Designing a minibinder against an Lrp/AsnC family regulator

The target is an Lrp/AsnC family transcriptional regulator from Alphaproteobacteria, possibly just one domain of it. Its sequence is: MSSGNSREKRSLDRTDRSILALLQQDARLTNKEIARLVNLSPTPCLRRIGLLEEAGYVSRYKAVLDPAKLGFSIFAFLSLKRSRESSQADVARRIMEIPEVLSCHVVSGEFDLMAEVVARDMDDYARITLDHIAKMPGIYDLRSTFSIKALKVDGLLPIAREAGDAQG

The starting binder is a 77-residue miniprotein: NEDEKNEKLFYSAFLKNGFTEEEIEKLENELGLISPEFKDGNILLSASYHKEDDEEARKIMKKIFKTFEEFIDIFRK

Modelled complex:
């Protein structure tokens, strides 16, 4: 029995969800390895991966690096309030161009933007925030909240293969 | 308890960095430049400031940041 609504509707099946889960855990897996793990031959597996990428389920690939080992001893959540006269697009663009800014969100509440910022030490953090960001046209207030200890970072999205599949 | 210990360490770090008790109270209660919270073993370490080209304000914020760094380092050992 067909339950389809239209040809434009696309949904993830069990195999797609398994592929996404594998890619999240180890994107260095080869197409052959993924195919074996999801019981496909390599050609249909590669096609499915390509479709998932084209559809935007995989936005991009990157290595996850350890900031402390690379000398980034400071991690902060930087909240920014812009002046009413400023363009949010211009302020956000300038913030996003800063290499030490790892993420930037438009947020609800007292502040307008929230960014994740890394720095080598507090002198470096002061350079990024006090000497650069705080001097930008359109910035009014800043609040720095420092991470003392990272307990969980870069968590994986929970991907259910089927309703009720507890094994994943 | 753990919250009282963490609070004591926090304010001791400020005293070691040349702030007086009166200055710490001013930074926290009058100016709102720092707003630490210690509850249930959790620590919120925040500094708030306006856009400033004022060299004096910048120097104070740098001292606050350095003091925060020393406090954070306690928990990385």
């Amino acid at each position: 029995m067909s339950s389809g609504n239209s040809r434009e509707k696309r949904s993830l099946d069990r195999t797609d969800r398994s592929i996404l889960a594998l890619l999240q855990q180890d994107a260095r897996l080869t197409n052959k390895e993924i195919a074996r793990l999801v019981n496909l031959s390599p050609t249909p597996c590669l096609r499915r991966i390509g479709l998932l990428e084209e559809a935007g389920y995989v936005s991009r690939y990157k290595a996850v690096l350890d900031p402390a080992k690379l000398g980034f001893s400071i991690f902060a959540f930087l909240s920014l309030k812009r002046s009413r006269e400023s363009s949010q697009a211009d302020v956000a663009r300038r913030i996003m161009e800063i290499p030490e800014v790892l993420s930037c969100h438009v947020v609800s509440g007292e502040f307008d933007l929230m960014a994740e910022v890394v720095a080598r030490d507090m002198d470096d953090y002061a350079r990024i925030t006090l000497d650069h960001i705080a001097k930008m046209p359109g910035i009014y207030d800043l609040r720095s909240t420092f991470s003392i200890k990272a307990l969980k970072v870069d968590g994986l999205l929970p991907i259910a293969r089927e309703a009720g599949d507890a094994q994943g | 308890n753990e919250d009282e210990k963490n609070e004591k360490l926090f304010y001791s770090a400020f005293l070691k960095n040349g702030f007086t008790e009166e200055e710490i109270e001013k930074l926290e209660n009058e100016l709102g430049l720092i707003s630490p919270e210690f509850k249930d073993g959790n620590i919120l370490l925040s500094a708030s400031y306006h856009k400033e080209d004022d060299e004096e304000a910048r120097k104070i914020m740098k001292k606050i940041f350095k003091t925060f760094e020393e406090f954070i380092d306690i928990f990385r050992k």

The site on the target comprises a strand running from Tyr140 to Phe146, the loop after it bearing Ile148, and a helical stretch from Met122 to Lys135. The binder's second strand pairs with the target strand, while its third helix lies across the neighboring side chains. Below, residues numbered above 77 belong to the target, and the rest to the binder unless stated otherwise. Every structure and outcome here is computed, so all claims about binding are predictions without measurement. Each design is made from, and compared with, the current lead, initially the starting binder.

The first design is K51W/E69I. Lys51, in the loop after the binder's second strand, hydrogen bonds to the backbones of Met136 and Tyr140 and rests against Ile139 and Tyr140, while Glu69, in the third helix, touches Met122. The pair underperforms in silico by a wide margin. Ile69 reaches the target's Ile74 as well as Met122, but Trp51 makes no lasting contact. Losing the anchor at this end of the strand is a likely cause.

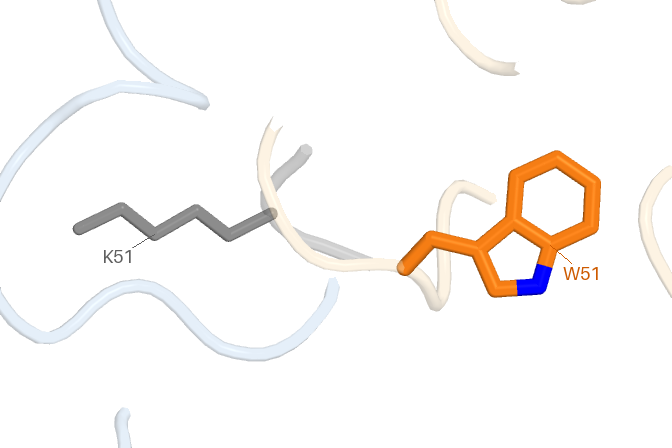
K51W with the old binder laid onto the new pose, the old side chain gray and the new orange; target residues, blue in these close-ups, are too distant to draw. Here and below, any dashes link polar atoms that lie close in one sampled model; the text counts only contacts that most of the models share.

S48N/E69I combines the same replacement of Glu69 on Met122 with a mutation of Ser48, a strand residue hydrogen bonded to Arg143. It underperforms in silico. Asn48 keeps that bond, Ile69 again meets Met122 and the target's Ile74, and Ser46 now leans on Arg143. These contacts do not explain the decline.

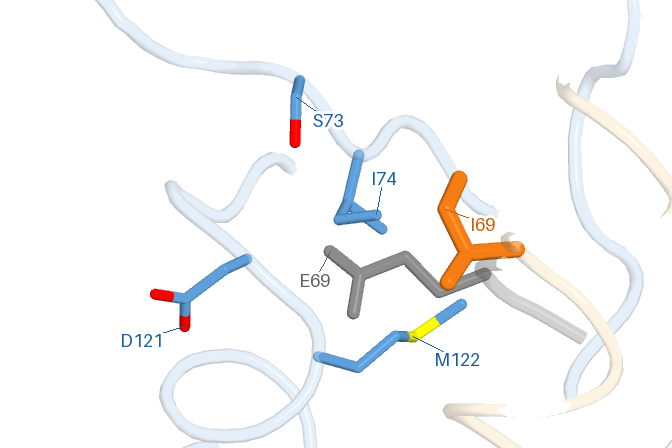
E69I beside the target's Ser73, Ile74, Asp121 and Met122.

L45R/Y49R alters the strand at Leu45, whose backbone pairs with Phe146, and Tyr49, which pairs with Leu142 and lays its ring on Leu130. This design underperforms severely in silico. No reliable pose emerges, so new contacts cannot be read. Long, charged side chains probably suit these hydrophobic surroundings poorly, though either mutation could be responsible.

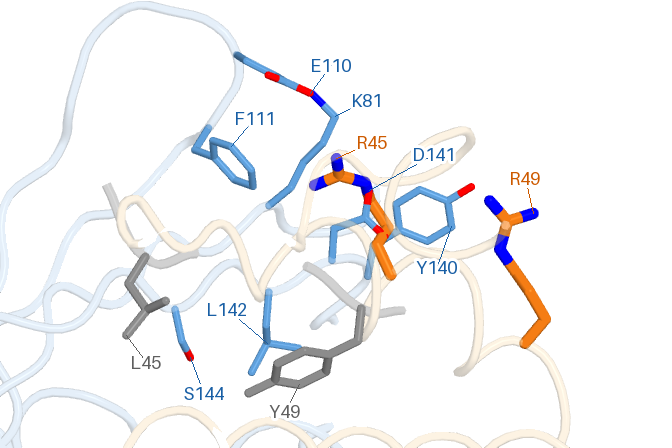
L45R/Y49R laid onto the earlier pose, near target residues including Tyr140, Leu142 and Ser144.

F65Y/F71V changes the third helix, where Phe65 sits among Met122, Tyr125, Ala126, Leu130 and Phe146, and Phe71 has no regular target partner. The design outperforms the starting binder in silico and becomes the current lead. Tyr65 keeps the same neighbors, and Val71 stays off the target. Leu45 now packs against Phe146 and Ile148, while Ile72 leaves Ile148. The binder may be seated better, but neither mutation can be credited alone.

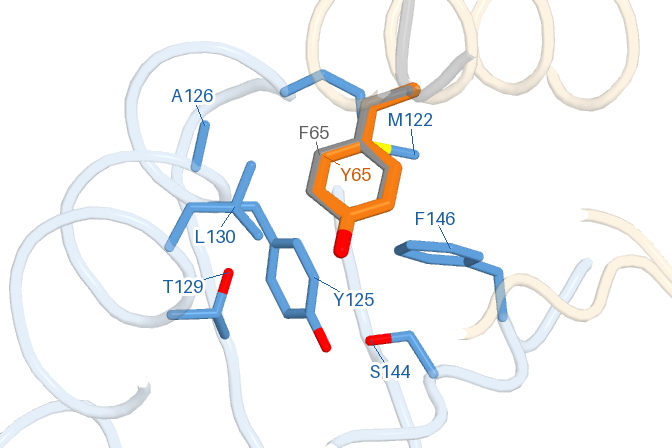
F65Y among the target's Met122, Tyr125, Ala126, Leu130 and Phe146.

R58K replaces Arg58, a third-helix residue whose positive charge lies near that of Lys135. In silico it performs on a par with the current lead, which stays. Lys58 adds a hydrogen bond to the backbone of Leu130, but the like charges remain close, so the electrostatics probably change little.

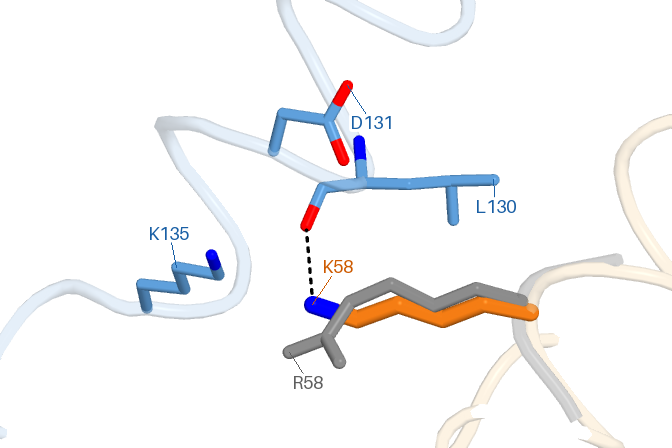
R58K near the target's Leu130, Asp131 and Lys135.

K51Q/R58Y replaces both Arg58, beside Lys135, and Lys51, which in the current lead bonds to the backbones of Ala134 and Tyr140 and packs against the latter. The result underperforms in silico. Gln51 holds Tyr140 but loses Ala134. Tyr58 lies against Leu130 and hydrogen bonds to Asp131, while Lys62 loses its salt bridge to that aspartate. Those losses may outweigh the gains. Lysine suits position 51 plausibly because its flexible chain can bring a positive charge to the carbonyls at a helix end.

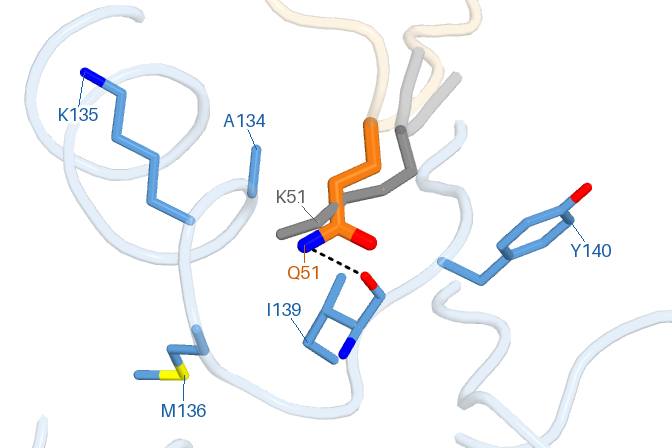
K51Q near the target's Ala134, Met136, Ile139 and Tyr140.

L45N/A47V mutates Leu45, which pairs with Phe146 and packs against it and Ile148, along with Ala47, whose backbone pairs with Ser144. A large drop follows, with the design underperforming in silico. Val47 preserves its pairing, but Asn45 has no stable hold on the target. A polar amide is probably a poor match for this greasy patch.

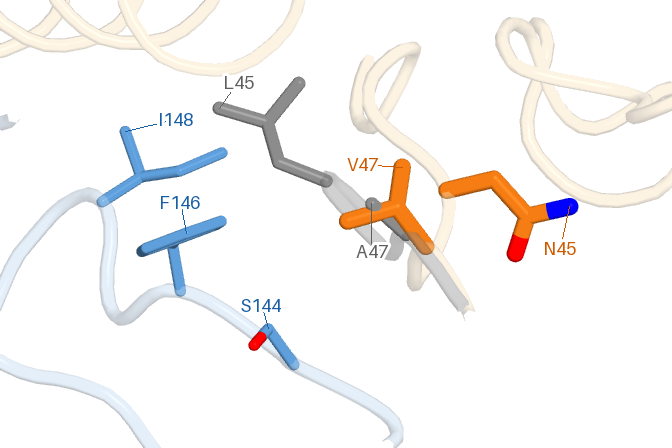
L45N/A47V beside the target's Ser144, Phe146 and Ile148.

L45A, on its own, trims the leucine lying against Phe146 and Ile148 to a methyl group. It underperforms badly in silico. Ala45 only grazes Ser144 and Thr145, and its backbone pairing with Phe146 is gone, as are the hydrogen bonds from Ser46 to Thr145 and Lys51 to Ala134. The leucine side chain seems to hold the strand in place for its backbone to pair.

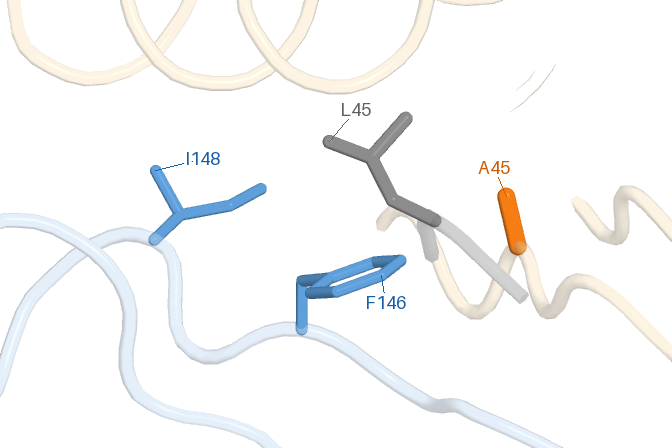
L45A next to the target's Phe146 and Ile148.

Y65I swaps out the ring nestled among Met122, Tyr125, Ala126, Leu130 and Phe146. In silico, this single mutation greatly underperforms the current lead. Ile65 retains most of those neighbors but misses Ala126, and Lys51 loses its bond to Ala134. Hydrophobicity alone appears insufficient, since a short, branched side chain probably cannot fill the space as a broad ring does.

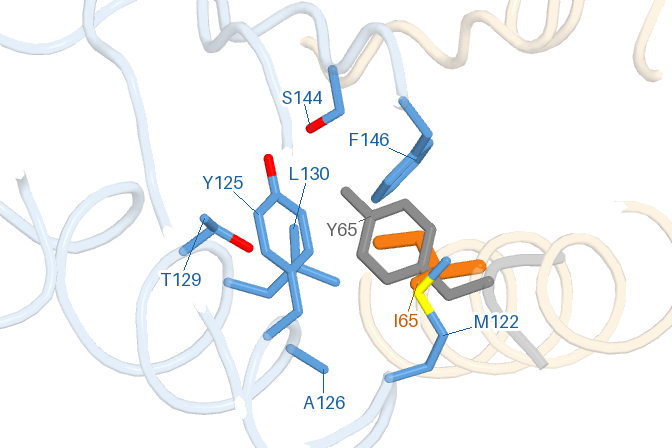
Y65I among the target's Met122, Tyr125, Ala126, Leu130 and Phe146.

L45F puts an aromatic ring where Leu45 meets Phe146 and Ile148. The design underperforms in silico. Phe45 still touches Ile148 but neither packs nor pairs with Phe146, and the bonds from Ser46 to Thr145 and Lys51 to Ala134 disappear. The ring may be too bulky to let the strands close.

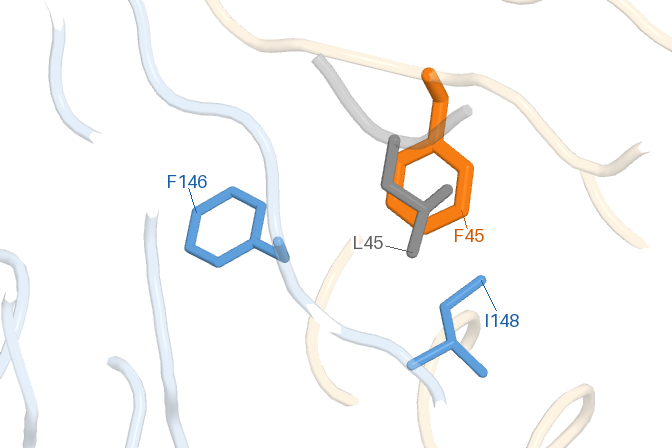
L45F beside the target's Phe146 and Ile148.

R58M/K62R changes Arg58, near Lys135, and Lys62, which lies on Ala126 and Leu130 a helical turn away and forms a salt bridge with Asp131. The in silico outcome is essentially unchanged, and the current lead stays. Met58 sheds the charge and settles on Leu130, while Arg62 keeps Ala126 and the salt bridge but leaves Leu130. Gain and loss may cancel.

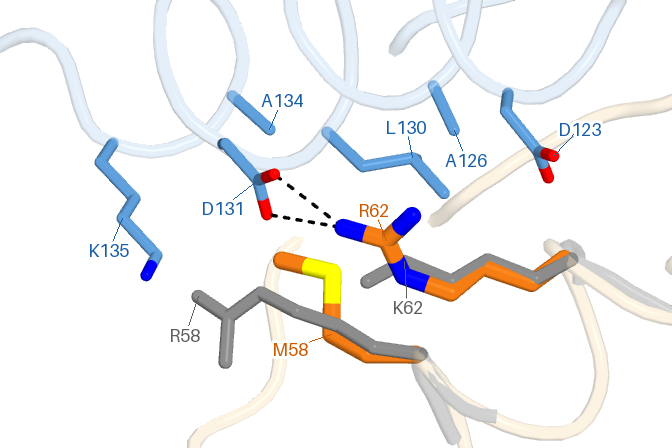
R58M/K62R near the target's Ala126, Leu130, Asp131 and Lys135.

R58V/F75I replaces Arg58, still facing the like charge of Lys135, and Phe75, which rests on Ile148 near the end of the third helix. This pair outperforms the current lead in silico and takes its place. Val58 packs against Leu130 and Ile75 keeps Ile148, although Leu45 no longer packs on Phe146. Trading repulsion for a hydrophobic contact could help, but Met58 did that too without a net gain, so valine's compactness or the mutation at 75 may matter.

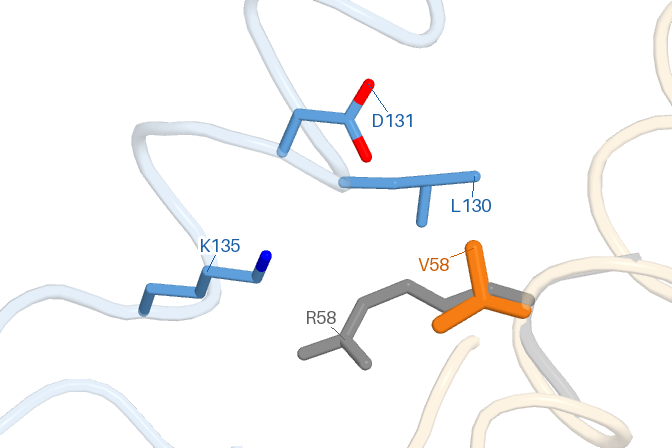
R58V near the target's Leu130, Asp131 and Lys135.

L45F is now made in this background, where Leu45 pairs with the backbone of Phe146 and touches Ile148. It underperforms in silico. As before, Phe45 keeps only Ile148, and here Ser46 switches its hydrogen bond from Thr145 to Arg143. Seeing the pairing fail in both backgrounds strengthens the inference that the ring fits poorly.

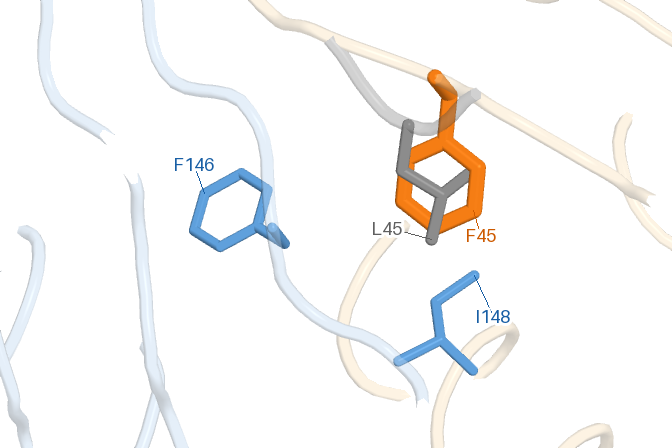
L45F in the updated binder, with the target's Phe146 and Ile148.

S46Q lengthens Ser46, the strand residue hydrogen bonded to Thr145. The design outperforms the current lead in silico and is carried forward. Gln46 retains that bond and also lies against Arg143. Because the mutation comes alone, the gain belongs to it, probably because the longer side chain covers more of the target strand while remaining polar.

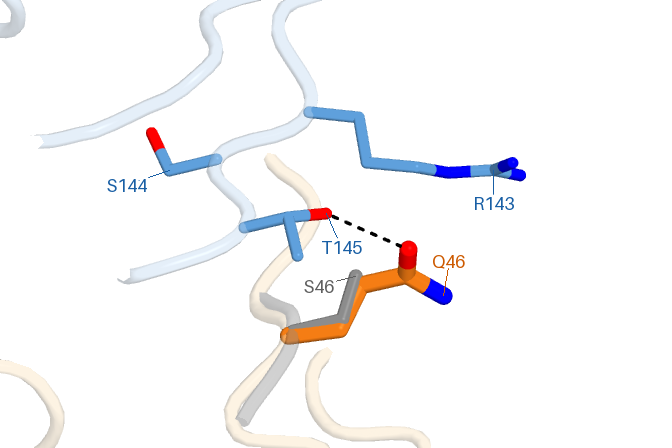
S46Q across from the target's Arg143, Ser144 and Thr145.

Y49W/M61I changes Tyr49, which pairs with Leu142 and touches Leu130 and Ala134, and Met61, which meets Leu130 from the third helix. It roughly matches the current lead in silico and is not kept. Trp49 extends its packing to Asp141 and Leu142, and Ile61 stays on Leu130. However, Lys51 loses its bonds to Ala134 and Met136, and Glu69 its bond to the backbone of Met122, which may offset the extra packing.

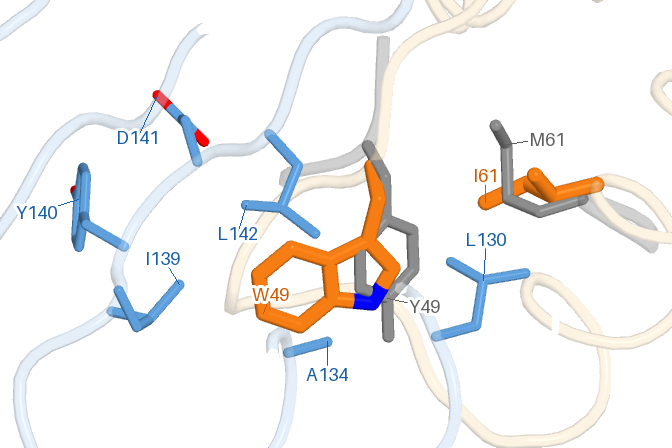
Y49W/M61I near the target's Leu130, Ala134, Asp141 and Leu142.

K59E/I75V reverses the charge of Lys59, a third-helix residue with no consistent target contact, and shortens Ile75 on Ile148. Performance in silico is about level, so the current lead stands. Glu59 stays clear of the target and Val75 still reaches Ile148, suggesting that a smaller hydrophobic residue suffices there.

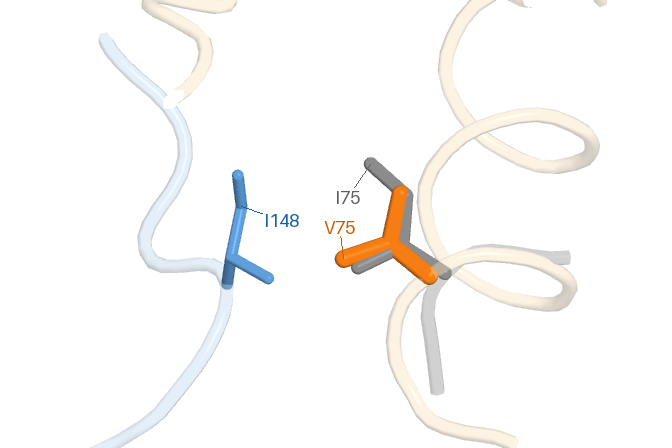
I75V against the target's Ile148.

S12D/P36A mutates Ser12 in the first helix and Pro36 in a loop, neither in steady contact with the target. The design underperforms in silico. The new residues also stay off the target, yet Leu45 and Ile75 lose Ile148, while Ile43 gains it and Ile72 meets Phe146. An indirect effect on the binder's fold is possible, though the contacts do not establish a cause.

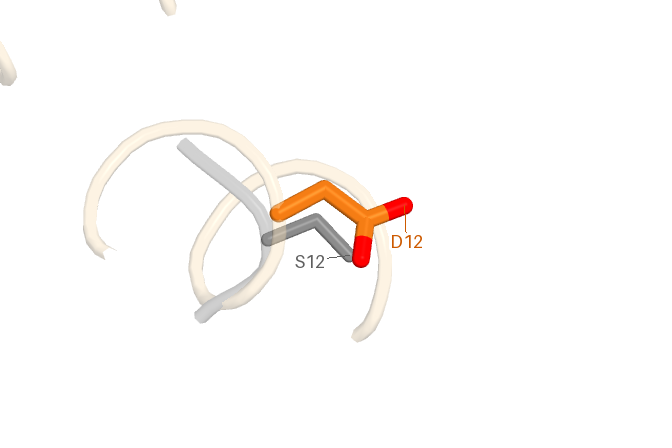
S12D, with no target residue near enough to draw.

L45I/V58L exchanges aliphatic residues at Leu45, which here pairs with Phe146 and packs against it and Ile148, and at Val58, on Leu130. The design ties approximately with the current lead in silico and is not adopted. Ile45 preserves both pairing and packing, while Leu58 only brushes Leu130 and Lys135. Isoleucine probably fits because it shares leucine's size and hydrophobicity.

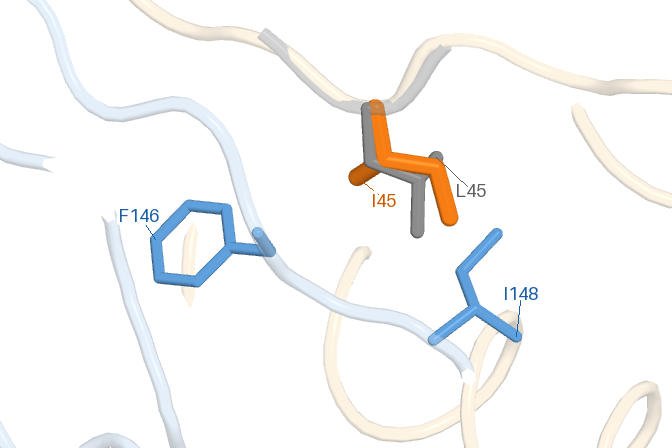
L45I beside the target's Phe146 and Ile148.

The best design overall carries S46Q/R58V/F65Y/F71V/F75I. It outperforms the start in silico by a wide margin and has a confidently predicted interface. Its sequence is: NEDEKNEKLFYSAFLKNGFTEEEIEKLENELGLISPEFKDGNILLQASYHKEDDEEAVKIMKKIYKTFEEVIDIIRK

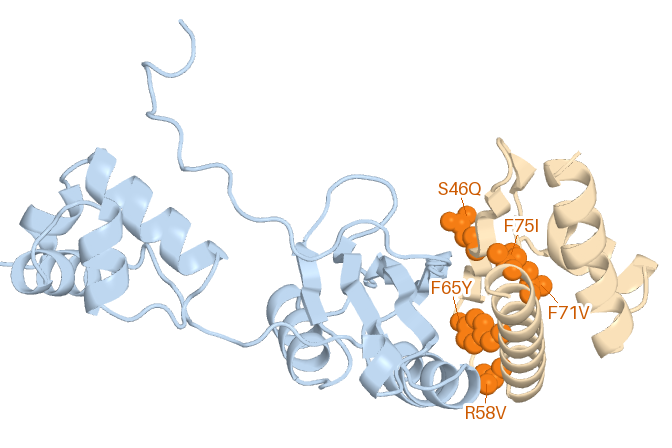
The final complex, with the target pale blue, the binder pale orange and the mutated side chains as orange spheres.

The predictions favor a binder whose strand pairs with the target from Tyr140 to Phe146, secured at both ends. At position 45 they favor leucine or isoleucine against Phe146 and Ile148, and at 51 a lysine reaching the backbones of Ala134 and Met136. Between these, glutamine at 46 spans Arg143 and Thr145, and an aromatic residue at 49 covers Leu130.

On the helix, they favor an aromatic ring at 65 in the hydrophobic patch from Met122 to Phe146 and, less certainly, a compact uncharged residue at 58. The best model also has hydrophobic residues at 61, 68 and 75 on Leu130, Phe146 and Ile148 respectively, with Lys62 and Lys66 forming salt bridges to Asp131 and Asp123. The clearest choices to avoid are alanine or phenylalanine at 45 and isoleucine at 65. Polar or charged residues at 45, arginine at 49, replacements for Lys51 or Glu69, and distant mutations such as S12D/P36A also call for caution, though that evidence comes from paired mutations.